The target is an HTH arsR-type domain-containing protein from bacteria.

Target sequence: MDPWVFERAARVIRVLGHPLRLRILESLEIGERNVADLQDELEANQAVISQQLAILRAEDVVAARRDGPRGYYRIIEPKVSHILDCIRQCDLPGRNDLIPLAGLAVLGAGVGDRSDGPDGPPGRRPHP

Starting nanobody, numbered sequentially along the chain: EVQLVESGGGLVQAGGSLRLSCVASGIIIENHVLAWYRQPPGNERDWVATILGDRIGYADSVKGRFTVSRDNAKNTLYLQMNSLEPEDTATYYCWDQYNGIWGQGTLVTVSS

This is the structural model for those sequences.
Amino acid sequence: MDPWVFERAARVIRVLGHPLRLRILESLEIGERNVADLQDELEANQAVISQQLAILRAEDVVAARRDGPRGYYRIIEPKVSHILDCIRQCDLPGRNDLIPLAGLAVLGAGVGDRSDGPDGPPGRRPHP
Amino acid sequence: EVQLVESGGGLVQAGGSLRLSCVASGIIIENHVLAWYRQPPGNERDWVATILGDRIGYADSVKGRFTVSRDNAKNTLYLQMNSLEPEDTATYYCWDQYNGIWGQGTLVTVSS
Repeated sequence: MDPWVFERAARVIRVLGHPLRLRILESLEIGERNVADLQDELEANQAVISQQLAILRAEDVVAARRDGPRGYYRIIEPKVSHILDCIRQCDLPGRNDLIPLAGLAVLGAGVGDRSDGPDGPPGRRPHP
Repeated sequence: EVQLVESGGGLVQAGGSLRLSCVASGIIIENHVLAWYRQPPGNERDWVATILGDRIGYADSVKGRFTVSRDNAKNTLYLQMNSLEPEDTATYYCWDQYNGIWGQGTLVTVSS
């Protein structure tokens, strides 16, 4: 593998290693957003979101376009989709402990939502 | 060879409807982030709609008029366009974000 591929990959991974940037990227995955959209969806301070977008833009993970006075952002680094897909498929530590699962994998439920409330039928798992 | 091929464009009168198709070959598009973009004459490409699984996003200018969908069995992305306006005139492109590839585009012209 070409060494510069590792250097680019490392920069992308480093930039994605921040919870708010991951949430921003997840929101952008389903369409273009401006800062106000992200502020509303993520319930976060506008200045903080703008700072994180600047970081993502500096590493060419997102691009901005202008629509009048507003900038809209979209993901331009294809690896983001792969990484977010991996995260969605993983059963990550720190979710409510529905099973001490595990022995294996986490089970119980087999999934968080299932705590299940008294509410009747089980929820569907997201598809991989 | 990985390709996305759009079709279904054409000339339509304002208020009319059109359905665009984007057939993928060389890849399986199930579970990919897929989008429609459009490029009006002399302008930049604008985002239209995105689909990822059951999640769908639309640009404000097309909400309520356009519907994106996917048929995994046919490996095809669709854009149903209703209540077309002259401002919808553009070359429409499909985009697979997962692989970073664009289709070649299909021209839609909406006349008054």

Every structure and outcome here comes from computer prediction, with nothing measured in an assay.

Should T50I with R55V, at two CDR2 residues that both rest against target I30, count as a predicted gain in binding? No, it is a large predicted loss against the starting design, the first parent sequence. The mutant has no reliable pose. Both edits trade polar groups for branched hydrocarbon, but their effects cannot be separated.

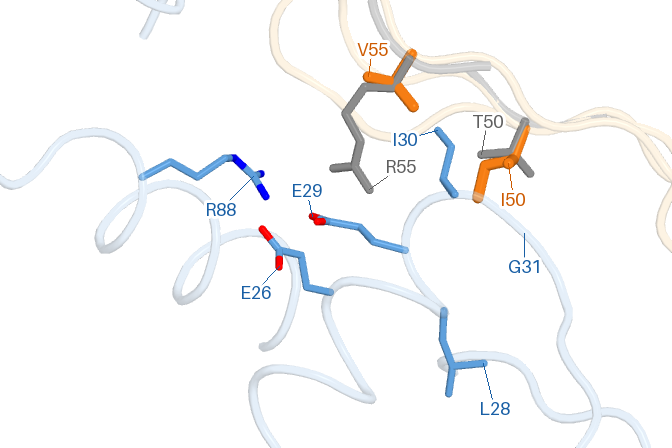
T50I and R55V are overlaid on the parent pose near target E29, I30 and R88, with old side chains gray, new ones orange and target residues blue. These views use one predicted model apiece and draw its polar contacts as dashes; the text follows the consensus of the predictions, so the two can differ.

In CDR2, I51 has no steady target contact and G57 grazes target I30. Is I51P with G57F expected to make the nanobody stick better? No, predicted binding gets worse, and the model cannot place the mutant with confidence. Proline removes a backbone hydrogen-bond donor and phenylalanine adds bulk, so either might distort CDR2.

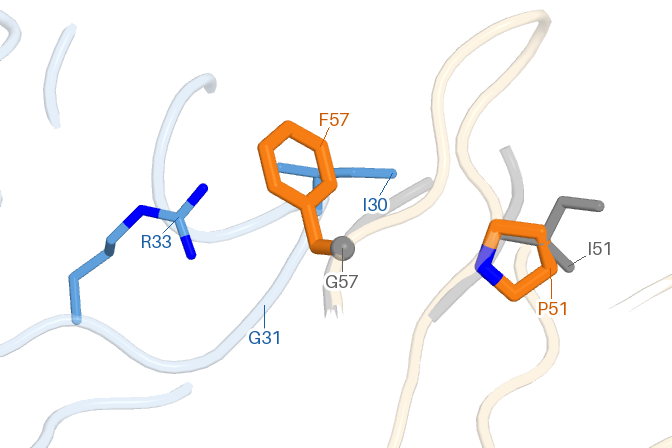
I51P and G57F are overlaid on the parent pose near target I30, G31 and R33.

How does V33A, which shortens a CDR1 side chain lying against target E29, rank in predicted binding? Above the parent sequence, so the edit is carried forward. Alanine only brushes E29. It may give the glutamate more room in this pose, though the contacts alone do not explain the gain.

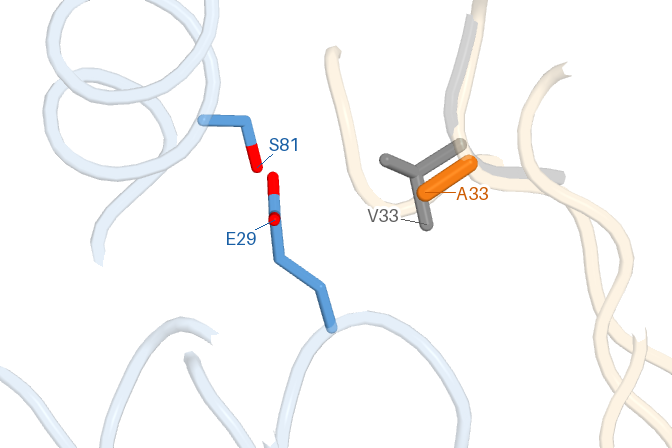
V33A is shown with target E29 and S81.

Imagine a mutant with R55G and G57M. Binder R55 now forms a salt bridge with target E29, hydrogen-bonds to the E26 backbone and leans on I30, near the like-charged R88, while G57 skims I30. How would modelled affinity compare? It is far lower, with no dependable pose. Losing the arginine's contacts is a plausible cause, but methionine could also contribute.

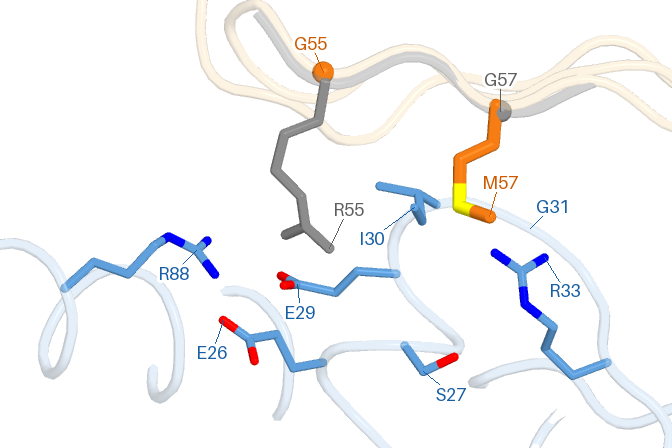
R55G and G57M are overlaid on the parent pose near target E26, E29 and I30.

Is there a predicted penalty from R55K with Y98V? Binder R55 pairs with target E29, while Y98 in CDR3 lies against target S81 and H82 and hydrogen-bonds to H82. Yes, the penalty is large, and no convincing complex emerges. Lysine keeps the charge without arginine's hydrogen-bonding geometry, and valine has much less reach than tyrosine. Either could matter.

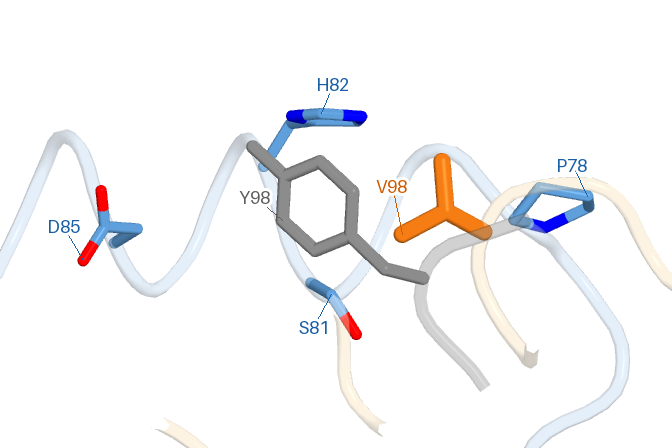
Y98V is shown with target S81, H82 and D85.

Does Y98W, enlarging the ring that meets target S81 and H82, raise predicted binding? It doesn't; binding is about flat, and the parent sequence stays. Tryptophan keeps that packing and the backbone hydrogen bond to H82, and it reaches D85, but the other hydrogen bond to H82 goes. These changes may cancel.

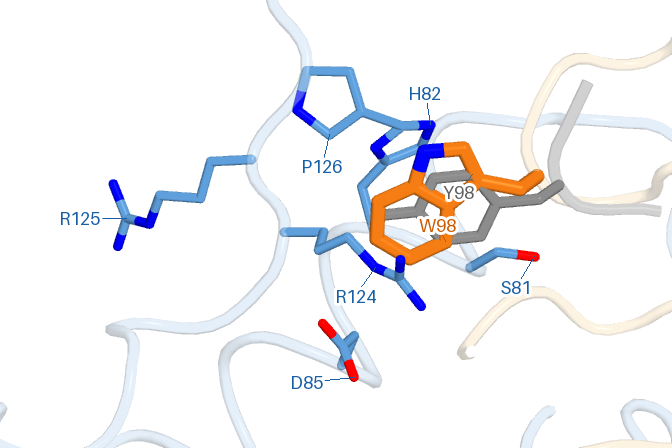
Y98W is shown with target S81, H82 and D85.

Does Q97W, at a CDR3 residue nestled against target I75, qualify as a predicted gain? No, it loses a great deal, and the pose becomes uncertain. Although isoleucine is a hydrophobic neighbor, the site probably lacks room for a rigid double ring.

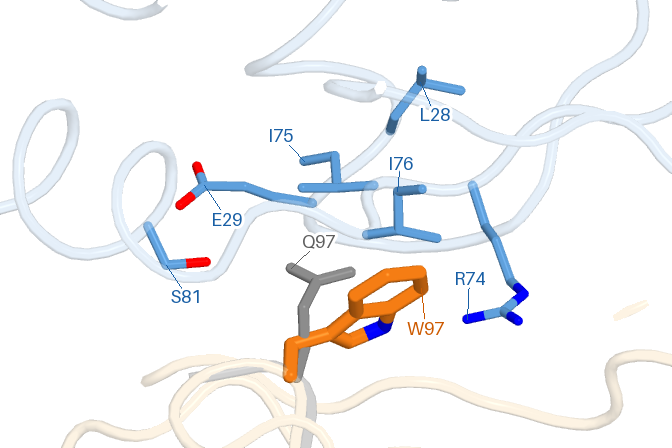
Q97W is overlaid on the parent pose near target E29, I75 and S81.

Binder Y98 sits on target S81 and H82, and N99 just touches P78. Should Y98R with N99S give a tighter modelled complex? Yes, predicted binding improves, and both edits join the parent sequence. R98 still lies along S81 and H82, hydrogen-bonds to S81 and adds a salt bridge with target D85, while S99 makes no steady contact. The charge pair is an appealing explanation, but neither edit is tested alone here.

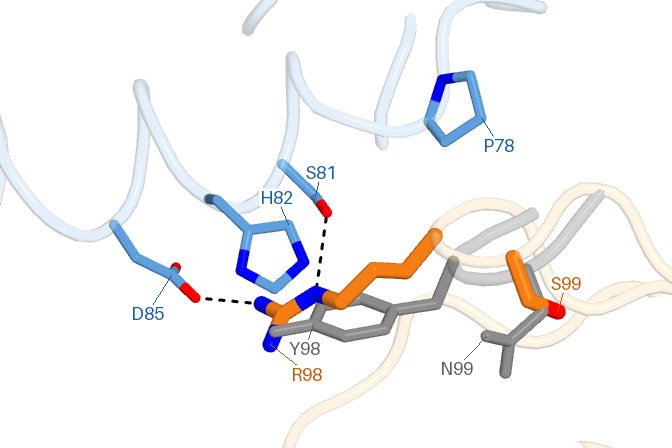
Y98R and N99S are shown with target P78, S81, H82 and D85.

Where does G57R, adding a long side chain where glycine grazes target I30, rank in predicted binding? Level with the parent sequence, and it is not kept. R57 hydrogen-bonds to the target's S27 backbone, lies against I30 and R33, and forms a salt bridge with E41. Binder Q97 also gains contact with target E29. Repulsion from R33 may offset these additions.

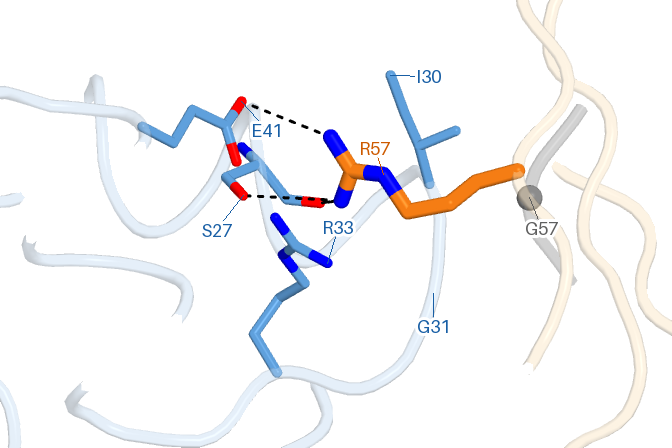
G57R is shown with target S27, I30, R33 and E41.

Suppose G57R comes with R98Y, changing both the glycine beside target I30 and the arginine paired with target D85. What happens to predicted affinity? It is roughly unchanged, so the parent sequence stands. R57 makes the same contacts as before. Y98 gives up the salt bridge but rests on H82 and D85, with a backbone hydrogen bond to H82. That salt bridge therefore seems dispensable in this setting.

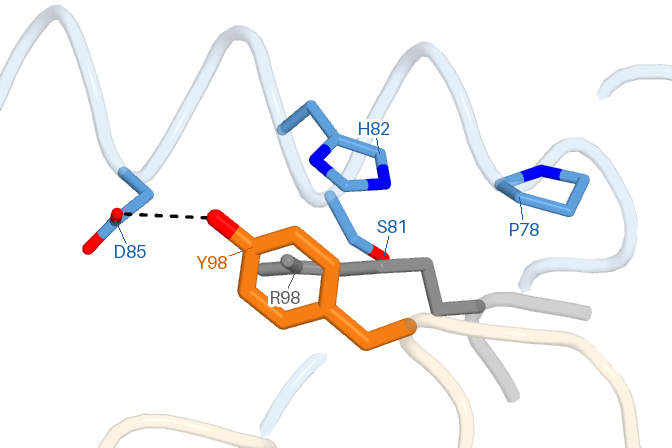
R98Y is shown with target S81, H82 and D85.

Is any cost predicted for A33V with G57R, at two small residues that lightly touch target E29 and I30, respectively? None; it is a large bonus, and the mutant becomes the parent sequence. The pose shifts. V33 presses against E29, and R57 meets target I30, R33 and the S27 backbone without the E41 salt bridge. Binder Q97 gains contact with E29, R98 adds a salt bridge to E29 and a hydrogen bond to the S81 backbone, and R55 is no longer near target R88.

Since G57R alone was neutral, restoring valine makes the difference here, even though removing it helped earlier. The preferred size at position 33 apparently depends on the surrounding residues and the pose.

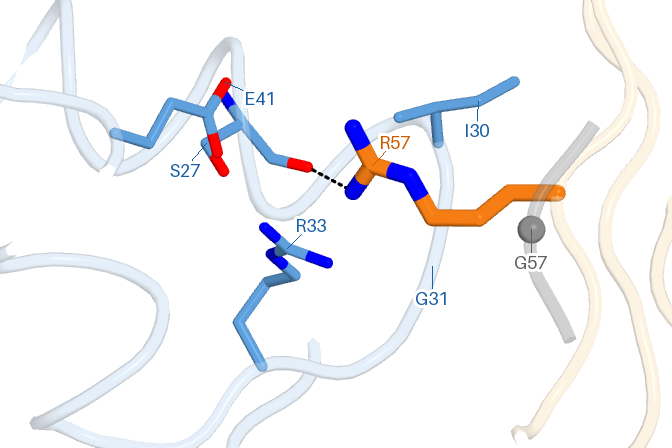
G57R is shown with target S27, I30 and R33.

Binder R57 spans target S27, I30 and R33, while W95 in CDR3 skims target R74 and I75. Does R57Q with W95F raise predicted binding? It doesn't; it lowers it sharply, leaving no trustworthy pose. Glutamine may fall short of the arginine's contacts, or the tryptophan may support the shape of CDR3.

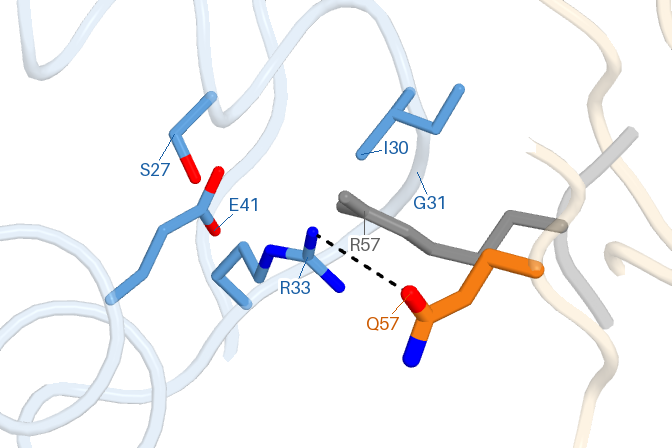
R57Q is shown with target S27, I30 and R33.

Is T50N with G100L a predicted gain, given that T50 rests on target I30 and G100 in CDR3 hardly reaches target P78? No, it loses binding in the model. N50 hydrogen-bonds to the target's E29 backbone and touches I30 and G31, and L100 meets I76 and P78. However, binder R98 loses its E29 salt bridge and its backbone hydrogen bond to H82. The new contacts may come at the expense of more useful ones.

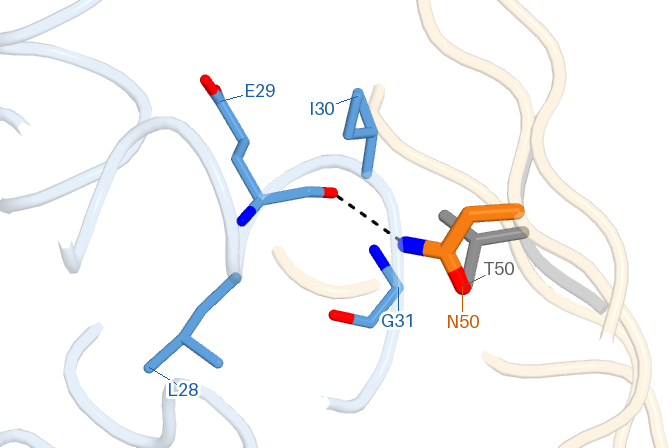
T50N is shown with target E29, I30 and G31.

Would V33D, replacing the valine against target E29, be expected to strengthen the grip? No, predicted binding is much worse, and the binder finds no settled position. Aspartate puts a negative charge beside a glutamate, a likely repulsion that neither valine nor alanine brings.

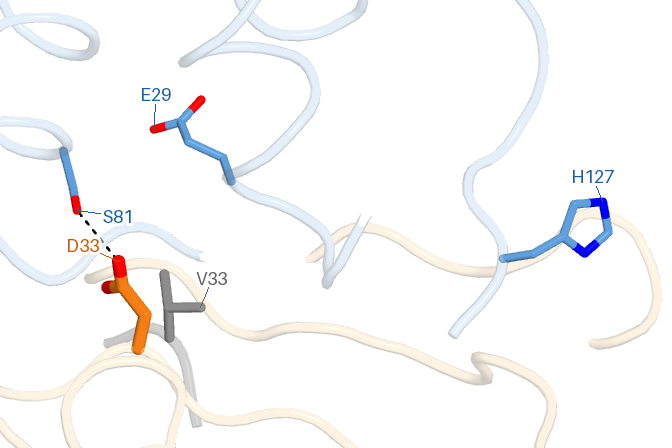
V33D is shown with target E29 and S81.

Binder R98 now bridges target E29 and D85 and hydrogen-bonds to S81 and H82. How does R98H rank in predicted binding? Below the parent sequence. Histidine still contacts S81, H82 and D85 and hydrogen-bonds to the latter two, but both salt bridges go. Binder Q97 gains a hydrogen bond to S81 while losing E29, and L52 loses target I30. A shorter, mostly neutral side chain probably cannot hold both acids in this pose.

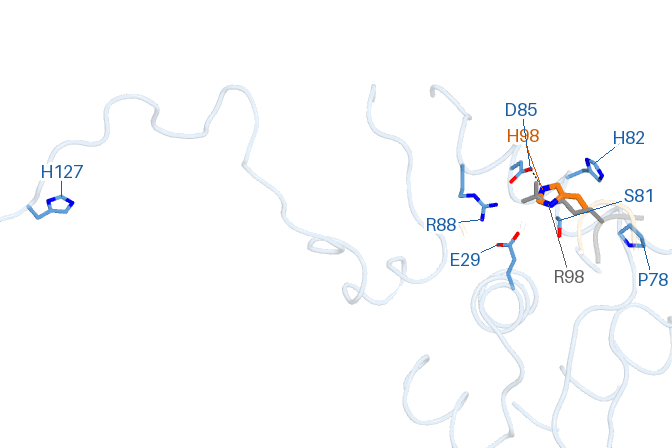
R98H is shown with target E29, S81, H82 and D85.

Picture N31T with R98Y, changing a CDR1 residue with no steady target contact and the arginine between target E29 and D85. How would computed affinity compare? It is far lower. T31 stays out of contact, and Y98 lies on S81, H82 and D85 and hydrogen-bonds to H82 and R88, without salt bridges. Binder Q97 gains a hydrogen bond to S81 but loses I75 and the E29 backbone, and Y37 loses packing with target E32. Tyrosine was tolerated before the pose shifted, so arginine may matter more now that it reaches E29, although N31T could share the blame.

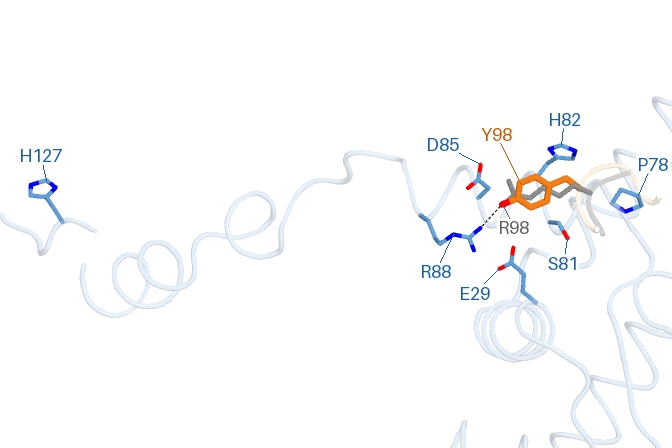
R98Y is shown with target E29, H82, D85 and R88.

Do W95F and G100R carry a predicted penalty, when W95 only brushes target R74 and I75, and G100 only brushes P78? Yes, a heavy one, with no credible pose. Both mutants containing W95F fare badly, and so do both that replace G100. This suggests structural roles in CDR3, but neither position is changed alone.

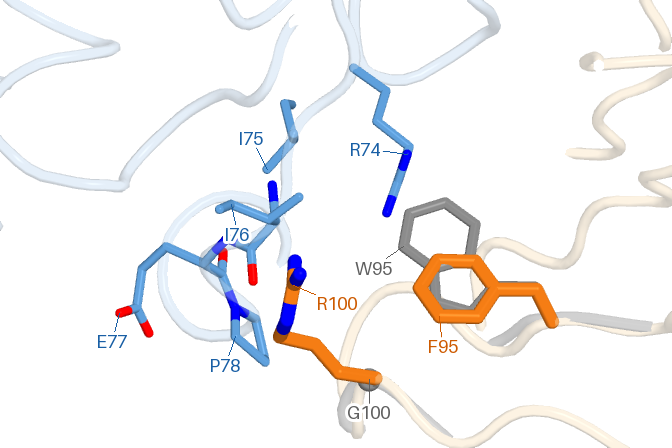
W95F and G100R are overlaid on the parent pose near target R74, I75 and P78.

Does L52E, at a CDR2 leucine lying across target E29 and I30, increase predicted binding? It doesn't; binding falls steeply, and the model cannot settle on a pose. Glutamate probably both repels E29 and makes a poor partner for the hydrophobic I30.

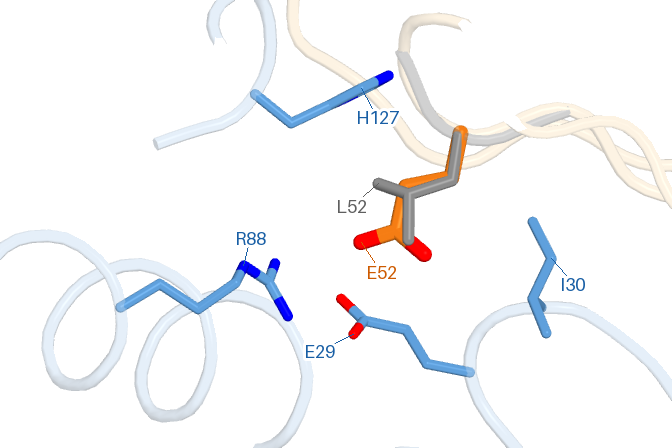
L52E is overlaid on the parent pose near target E29 and I30.

The best design overall carries G57R, Y98R and N99S, with valine restored at position 33. It has a confidently modelled interface and is predicted to bind far better than the start.

Its sequence: EVQLVESGGGLVQAGGSLRLSCVASGIIIENHVLAWYRQPPGNERDWVATILGDRIRYADSVKGRFTVSRDNAKNTLYLQMNSLEPEDTATYYCWDQRSGIWGQGTLVTVSS

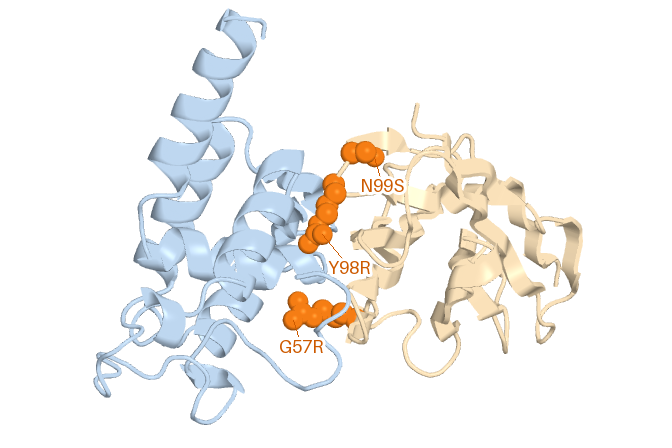
The whole final complex is shown with the target pale blue, the binder pale orange and side chains that differ from the start as orange spheres.

The predictions favor a binder built around target E29 and I30. Uncharged V33 and L52 lie against E29, and T50 and L52 cover I30. In the final pose, arginine suits position 57, reaching the target's S27 backbone, and position 98, linking E29 to D85 across S81 and H82. A slender, polar Q97 fits between target E29 and I75. The framework adds contacts untested by any edit: Y37 with target E32 and R74, W47 with G31 and E32, and D46 with R65.

The predictions argue against acids at binder positions 33 and 52, a bulky ring at 97 and histidine at 98. More tentatively, they favor keeping R55, W95 and G100, which were replaced only in paired edits. Extra contacts alone do not ensure better predicted binding, and a neutral edit may be worth retrying in a new combination.